Substitutions in a minibinder against a cystatin-B-like protein

Target, a cystatin-B-like protein from Catostomidae: MDQQQNGGWSVVESATPEVQNICNKVKTQVEAFIPEVAFDHFTAVSFAHQTGKRMNFVIKVDVETSVSVHVMVSAALPGYPEDLKVLRIQYPKSSSDPLQPF

Starting minibinder, 82 residues: NERERRRRERPLTEEQRERFREILREYFREQEADDEEFIRDYIEEVAENITIEQFEEFYRFYGQFGGVYEPFAALLEDINNQ

Modelled complex:
């Protein structure tokens, strides 16, 4: 079984304004995974996407110097009502840790 | 201005809608999406009465993924020149 083929995940790319927008909208959901956390900084750095019945994103988000959270987000396809769900996170991550679908 | 706002609420022409469908078909083919019936139905649904404003939202979201950026930009330019 070739686990490196992640079902049509894109290569990792630099975050865009749209990806930052997604992060802003889901910040509270991300914080809910981590007891007693409220991030002062929440800057998308990079992402990869996968498209099927939903648009899935894995996003690296810098939250403080050298510290990031990796976020898996499931989104409704464009044209449907907005529906953004954080499925899971990895925290803490080093800012140098490679971003991978999980 | 008010004239531009009213223009953006207008539907794409049928020719433009067919170009939009083809762009999305190619995008999903490149993504190797495996639910062919869902994708076909989705494309027809979102293209049916798509306005210029809605196309611009698709351009912003999809236009930077895979191979659809340039085709979306070309269609946007055509829409803006009508």
């Amino acid at each position: 079984m070739d686990q490196q083929q992640n079902g049509g995940w894109s290569v990792v790319e630099s975050a865009t304004p749209e990806v930052q927008n997604i992060c802003n909208k889901v910040k509270t959901q991300v914080e809910a995974f981590i007891p007693e956390v409220a991030f002062d900084h929440f800057t998308a750095v990079s992402f990869a996407h996968q498209t099927g019945k939903r648009m899935n994103f894995v996003i690296k988000v810098d939250v403080e110097t050298s510290v990031s959270v990796h976020v898996m987000v499931s989104a409704a396809l464009p044209g449907y009502p907005e529906d953004l769900k954080v499925l899971r996170i990895q925290y803490p991550k080093s800012s140098s840790d490679p971003l991978q679908p999980f | 201005n008010e004239r531009e706002r009213r223009r953006r609420e207008r539907p794409l022409t049928e020719e433009q809608r067919e170009r939009f469908r083809e762009i999305l078909r190619e995008y999903f083919r490149e993504q190797e999406a495996d639910d062919e019936e869902f994708i076909r139905d989705y494309i027809e649904e979102v293209a049916e009465n798509i306005t210029i404003e809605q196309f611009e939202e698709f351009y912003r979201f999809y236009g930077q993924f895979g191979g659809v950026y340039e085709p979306f930009a070309a269609l946007l330019e055509d829409i803006n020149n009508q």

The site took in the target's strand residues Phe47, His49, Thr51, Met55 and Phe57, helical Glu18, and loops carrying Lys53 and Leu77 to Tyr80. The starting binder met it mainly with aromatic side chains from helices 2, 3 and 4 and adjoining loops. All structures and binding effects here were computed, not measured. Each step was compared with the parent sequence, meaning the best design up to that point.

Step 1. Tyrosine 69 to arginine changed a helix 5 residue that had no steady contact with the target. The variant was predicted to perform about like the parent sequence, which was kept. Arginine made no steady contact either, probably explaining why the new charge mattered little. Elsewhere, binder Gln31 came to rest against target His49, while binder Asp35 stopped packing against target Lys53.

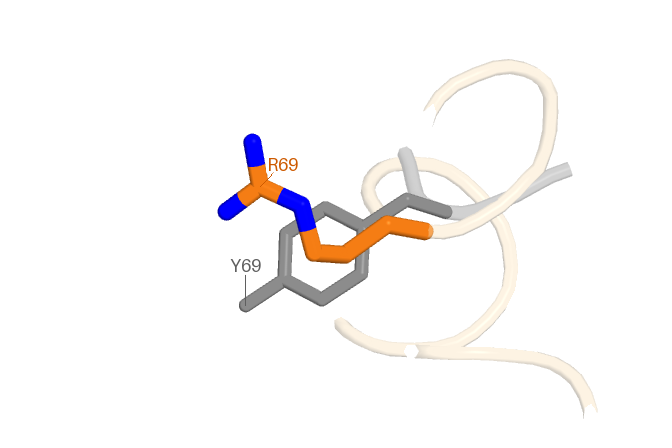
Tyrosine 69 to arginine, with the old side chain gray and the new one orange; target residues, blue in these close-ups, are too distant to appear here. The close-ups each come from a single predicted structure, whose polar contacts are dashed; a bond that most other predictions lack is treated as absent in the text.

Step 2. Phenylalanine 58 to leucine replaced a helix 4 ring that lay against target Pro78 and Gly79. The predicted binding outlook was strongly negative, and the parent sequence stayed. No reliable bound arrangement emerged. Leucine is hydrophobic too, but may have lacked the broad, flat face that suits a proline ring and the exposed backbone of glycine.

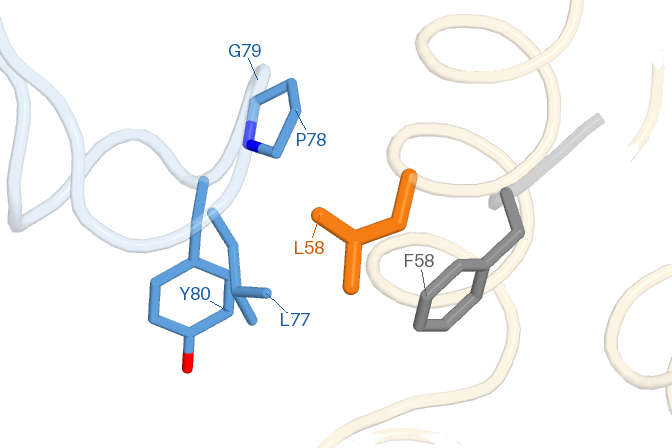
Phenylalanine 58 to leucine, beside target Leu77, Pro78, Gly79 and Tyr80.

Step 3. Alanine 33 to valine enlarged a loop residue that only grazed target Thr51. The computed call for binding was a gain, and the variant became the parent sequence. Valine packed against Thr51, its extra methyl groups plausibly filling space that alanine left open. Binder Phe28 also reached target Leu77, and binder Gln31 formed a hydrogen bond to Thr51, although binder Tyr27 lost its bond to target His49.

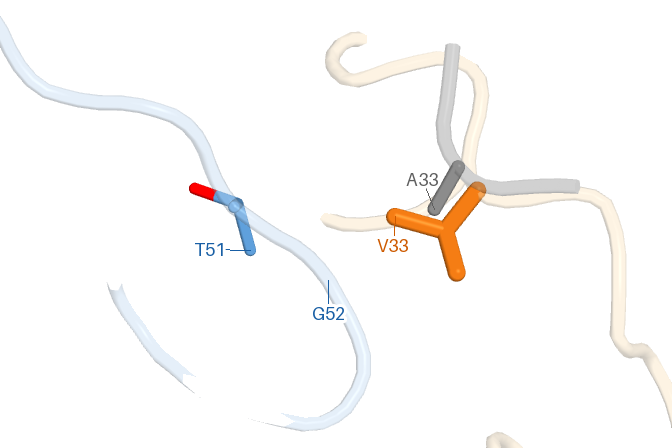
Alanine 33 to valine, beside target Thr51 and Gly52.

Step 4. Glutamine 31 to glutamate, tyrosine 62 to leucine and alanine 73 to glutamate came together. Gln31 had packed and hydrogen-bonded with target Thr51, Tyr62 had rested on target Pro78, and Ala73 had no steady contact. Binding was expected to decrease sharply, so the parent sequence was retained. The binder could not be placed with confidence. Losing the ring against Pro78 was one possible cause, but the substitutions were not separated.

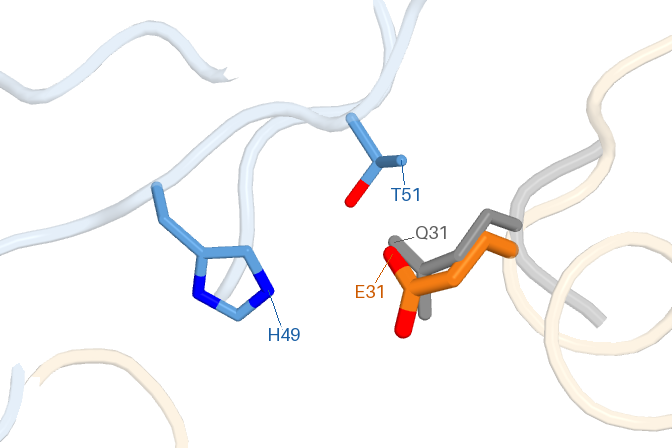
Glutamine 31 to glutamate, overlaid on the parent's pose, with target His49 and Thr51.

Step 5. Phenylalanine 58 to glutamine put an amide in place of the ring covering target Pro78 and Gly79. The variant was predicted to underperform the parent sequence by a wide margin and was dropped. Its position on the target was uncertain. A flexible polar side chain probably made a poor cover for this largely nonpolar patch.

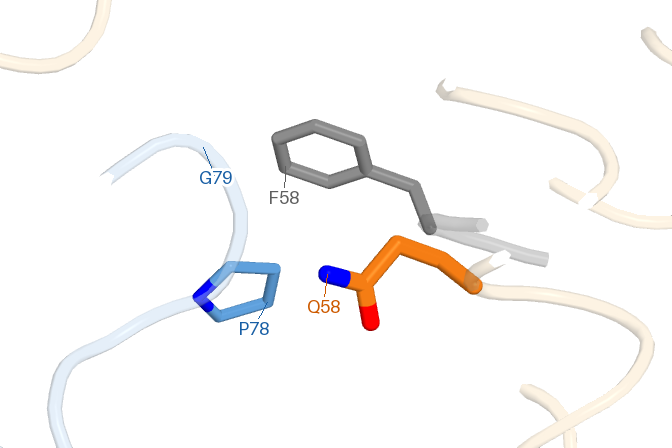
Phenylalanine 58 to glutamine, overlaid on the parent's pose, with target Pro78 and Gly79.

Step 6. Tyrosine 62 to arginine changed the helix 4 residue lying against target Pro78. The modelled outlook for binding was much poorer, and the parent sequence stood. No dependable complex was found. As with the leucine in step 4, an aromatic partner for the proline had gone, and this single substitution suggested that the ring mattered.

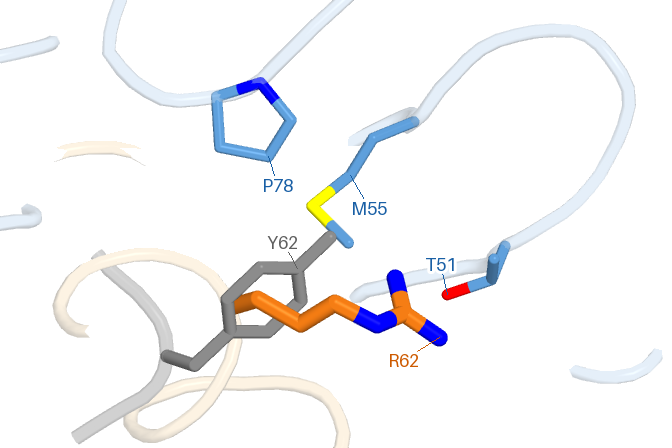
Tyrosine 62 to arginine, near target Thr51, Met55 and Pro78.

Step 7. Phenylalanine 58 to arginine brought a positive charge to the position that packed against target Pro78 and Gly79. The predicted call was a large loss, leaving the parent sequence in place. The binder had no convincing placement. Despite its length and flat tip, arginine apparently could not supply the nonpolar face of phenylalanine.

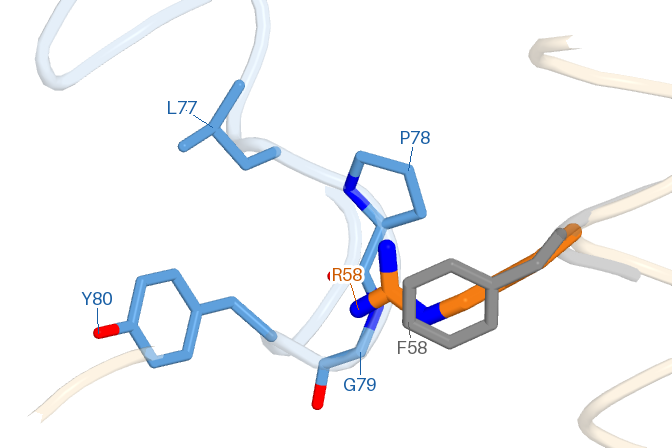
Phenylalanine 58 to arginine, overlaid on the parent's pose, with target Leu77 through Tyr80.

Step 8. Phenylalanine 28 to glutamine, tyrosine 42 to methionine and phenylalanine 61 to tyrosine were combined. Phe28 had touched target Thr51 and Leu77, and Phe61 target Met55, Phe57 and Pro78. Tyr42 had packed against target Leu77 and Tyr80 and hydrogen-bonded to the Pro78 backbone. Binding was expected to fall far below that of the parent sequence, which was kept. The complex was poorly defined. Lost rings, a lost hydrogen bond or a new hydroxyl among nonpolar residues could each have contributed.

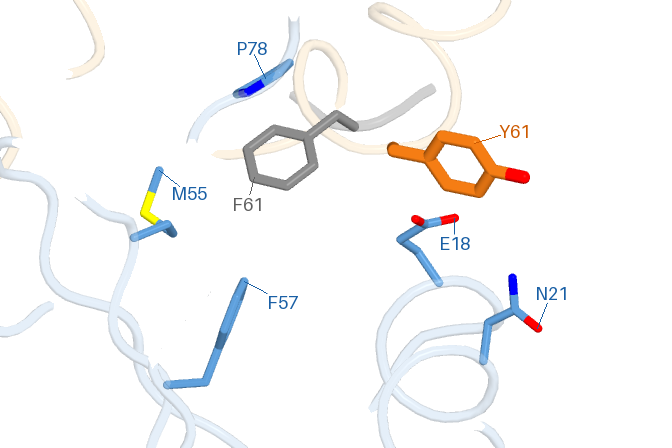
Phenylalanine 61 to tyrosine, overlaid on the parent's pose, with target Glu18, Met55, Phe57 and Pro78.

Step 9. Phenylalanine 38 to glutamine altered a helix 3 residue packed against target Lys53 and Leu77. The variant was predicted to do far worse than the parent sequence and was set aside. No trustworthy pose was obtained. The ring had probably shielded the leucine and the lysine's hydrocarbon stem, a role for which an amide is ill suited.

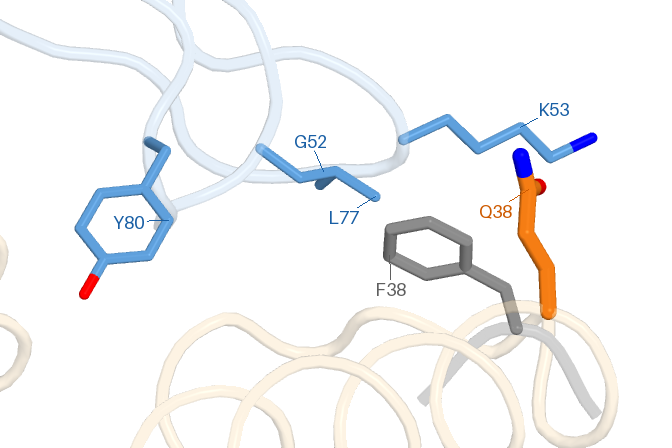
Phenylalanine 38 to glutamine, near target Gly52, Lys53, Leu77 and Tyr80.

Step 10. Tyrosine 27 to histidine, glutamate 45 to aspartate and phenylalanine 65 to isoleucine were made together. Tyr27 had packed and hydrogen-bonded with target Thr51, Glu45 had brushed target Tyr80, and Phe65 had covered target Phe47, His49, Met55 and Phe57. The computed outlook was strongly negative, and the parent sequence remained. The binder shifted on the target. His27 kept only the hydrogen bond, and Asp45 still brushed Tyr80. Ile65 packed against Phe57 alone, with a backbone hydrogen bond to His49. Thinner packing at positions 27 and 65 was a likely cause, though neither substitution was isolated.

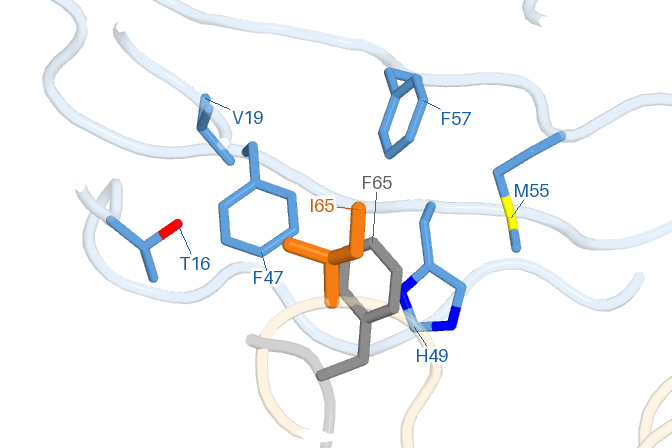
Phenylalanine 65 to isoleucine, near target Phe47, His49, Met55 and Phe57.

Step 11. Tyrosine 27 to phenylalanine, glutamine 31 to glutamate and glutamate 32 to glycine were combined. Tyr27 and Gln31 had each packed and hydrogen-bonded with target Thr51, while Glu32 had no steady contact. The predicted call was a gain, and this variant became the parent sequence. Phe27 gave up the hydrogen bond but packed against target Met55 as well as Thr51. Glu31 packed and hydrogen-bonded with both target His49 and Thr51, whose side chains can donate to a carboxylate. Gly32 skimmed target Asn6 and Gly7, and binder Asp35 lost its packing against target Lys53. No substitution could be credited alone, but Glu31 now seemed an unlikely sole cause of the step 4 result.

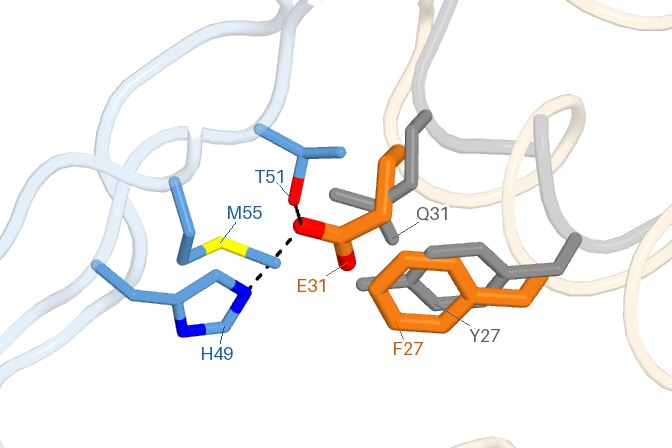
Glutamine 31 to glutamate and tyrosine 27 to phenylalanine, with target His49, Thr51 and Met55.

Step 12. Aspartate 35 to arginine, phenylalanine 38 to lysine and glutamate 45 to lysine came together. Asp35 had lightly touched target Gln4 and Lys53, Phe38 had packed against Lys53 and target Leu77, and Glu45 had grazed target Tyr80. Binding was expected to drop steeply, so the parent sequence was retained. No clear binding mode emerged. The new positive charges may have repelled Lys53, and removing the Phe38 ring had already been costly in step 9.

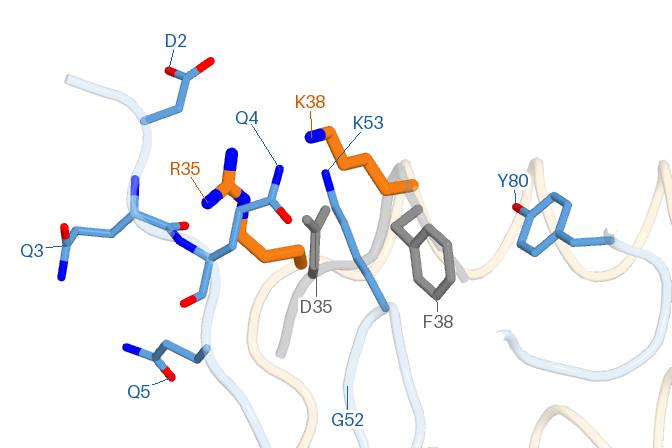
Phenylalanine 38 to lysine and aspartate 35 to arginine, overlaid on the parent's pose, near target Gln4, Lys53 and Tyr80.

Step 13. Glutamate 31 to tyrosine, phenylalanine 61 to leucine and phenylalanine 65 to tyrosine were made together. Glu31 had bonded to target His49 and Thr51, Phe61 had touched target Met55, Phe57 and Pro78, and Phe65 had covered target Phe47, His49, Met55 and Phe57. The variant was predicted to fall well short of the parent sequence and was dropped. Tyr31 lost the hydrogen bond to Thr51, Leu61 touched only Pro78 and target Glu18, and Tyr65 left Met55. Binder Val33 and Gln64 disengaged from target Thr51 and Thr16, respectively. A new salt bridge from binder Arg60 to Glu18 and renewed packing of binder Asp35 against target Lys53 apparently could not offset these losses.

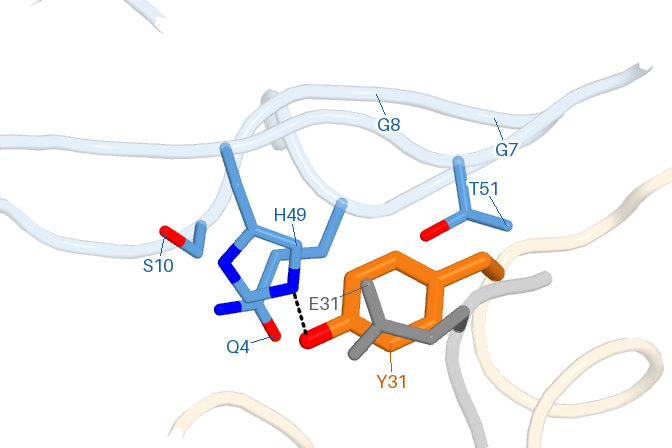
Glutamate 31 to tyrosine, near target Gln4, Gly7, His49 and Thr51.

Step 14. Phenylalanine 58 to valine put a small branched residue in place of the ring against target Pro78 and Gly79. The modelled binding outlook was negative, and the parent sequence stayed. Valine only grazed Pro78 and no longer reached Gly79, again suggesting a need for the ring. The contacts did not explain why this loss was milder than with leucine, though the parent sequence had changed since then.

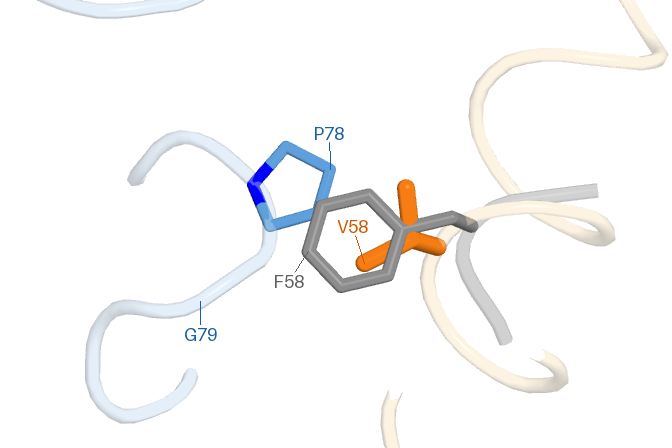
Phenylalanine 58 to valine, beside target Pro78 and Gly79.

Step 15. Phenylalanine 65 to tyrosine, now alone, added a hydroxyl to the ring covering target Phe47, His49, Met55 and Phe57. The computed call was a loss, so the parent sequence was kept. Tyrosine held the other contacts but lost Met55, as isoleucine had in step 10. The hydroxyl may have displaced the ring from this mostly nonpolar surface. The loss was smaller than in step 13, implicating the other substitutions there too.

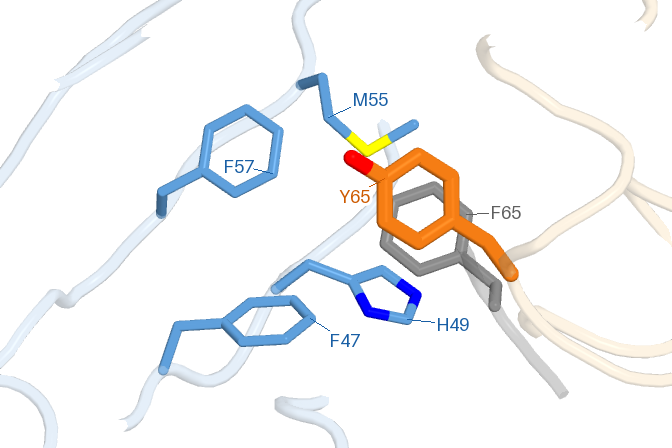
Phenylalanine 65 to tyrosine, with target Phe47, His49, Met55 and Phe57.

Step 16. Phenylalanine 28 to tyrosine, glutamate 31 to aspartate and glutamine 64 to tyrosine were combined. Phe28 had packed against target Thr51 and Leu77, Glu31 had bonded to target His49 and Thr51, and Gln64 had hydrogen-bonded to target Thr16 while touching target Glu18. Binding was expected to decrease greatly, and the parent sequence stood. The binder's placement was unresolved. Aspartate may have been too short, or either tyrosine too bulky.

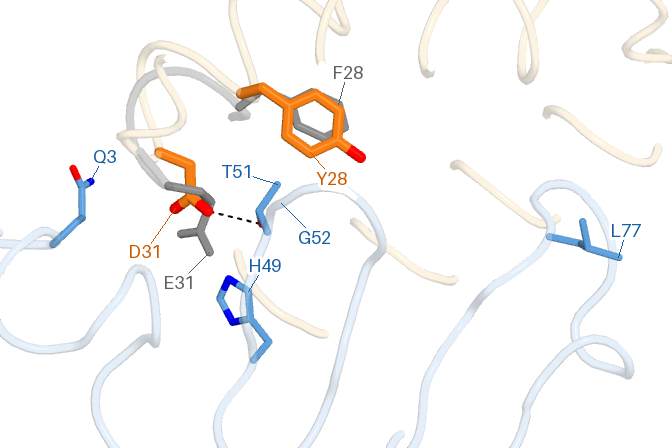
Glutamate 31 to aspartate and phenylalanine 28 to tyrosine, near target His49, Thr51 and Leu77.

Step 17. Valine 33 to alanine, tyrosine 62 to glutamate and phenylalanine 65 to tyrosine came together. Val33 had packed against target Thr51, Tyr62 against target Pro78, and Phe65 against target Phe47, His49, Met55 and Phe57. The variant was predicted to underperform the parent sequence badly and was discarded. No credible complex resulted. The penalties probably accumulated, since the variant reversed step 3, repeated step 15 and removed the Tyr62 ring.

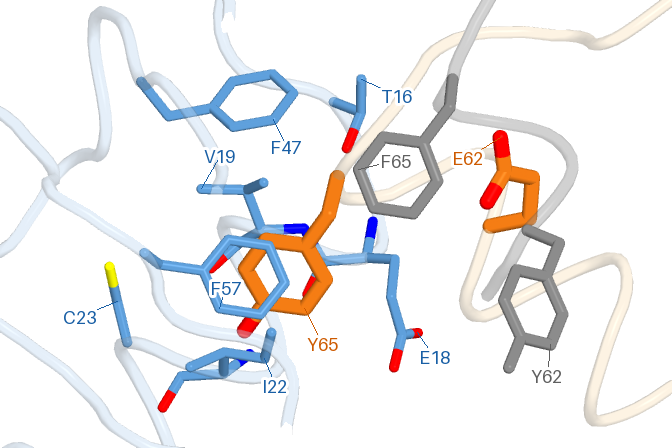
Phenylalanine 65 to tyrosine and tyrosine 62 to glutamate, overlaid on the parent's pose, near target Glu18, Val19, Phe47 and Phe57.

The best design came from step 11 and carried Phe27, Glu31, Gly32 and Val33. It was predicted to bind far better than the starting sequence, with a confidently modelled interface.

Final sequence: NERERRRRERPLTEEQRERFREILREFFREEGVDDEEFIRDYIEEVAENITIEQFEEFYRFYGQFGGVYEPFAALLEDINNQ

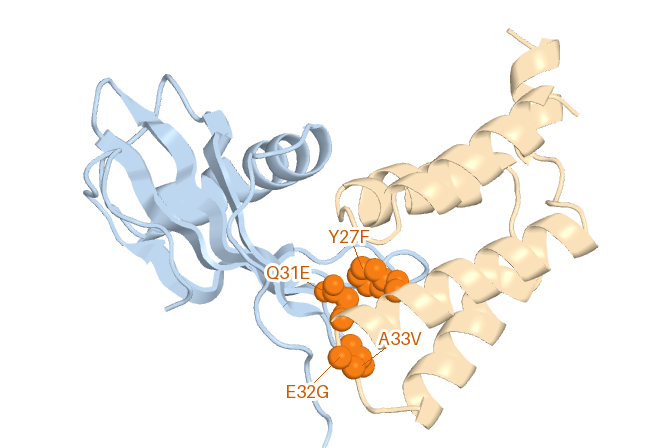
The final complex, with the target pale blue, the binder pale orange and side chains that differ from the start as orange spheres.

Against this target, the predictions favored a broad aromatic surface with polar contacts at its edge. Single substitutions supported binder Phe58 and Tyr62 against target Pro78, Phe38 against target Lys53 and Leu77, and Phe65 across target Phe47, His49, Met55 and Phe57. Binder Phe28, Tyr42 and Phe61 completed the cover around target Leu77 and Pro78, and binder Gln64 bonded to target Thr16, but these were changed only in combinations.

Around target His49 and Thr51, the predictions favored a compact hydrophobic valine at binder position 33 and, as a set, Phe27, Glu31 and Gly32. They disfavored aliphatic, polar or charged replacements for Phe58, polar or charged ones for Phe38 and Tyr62, and even an added hydroxyl on Phe65.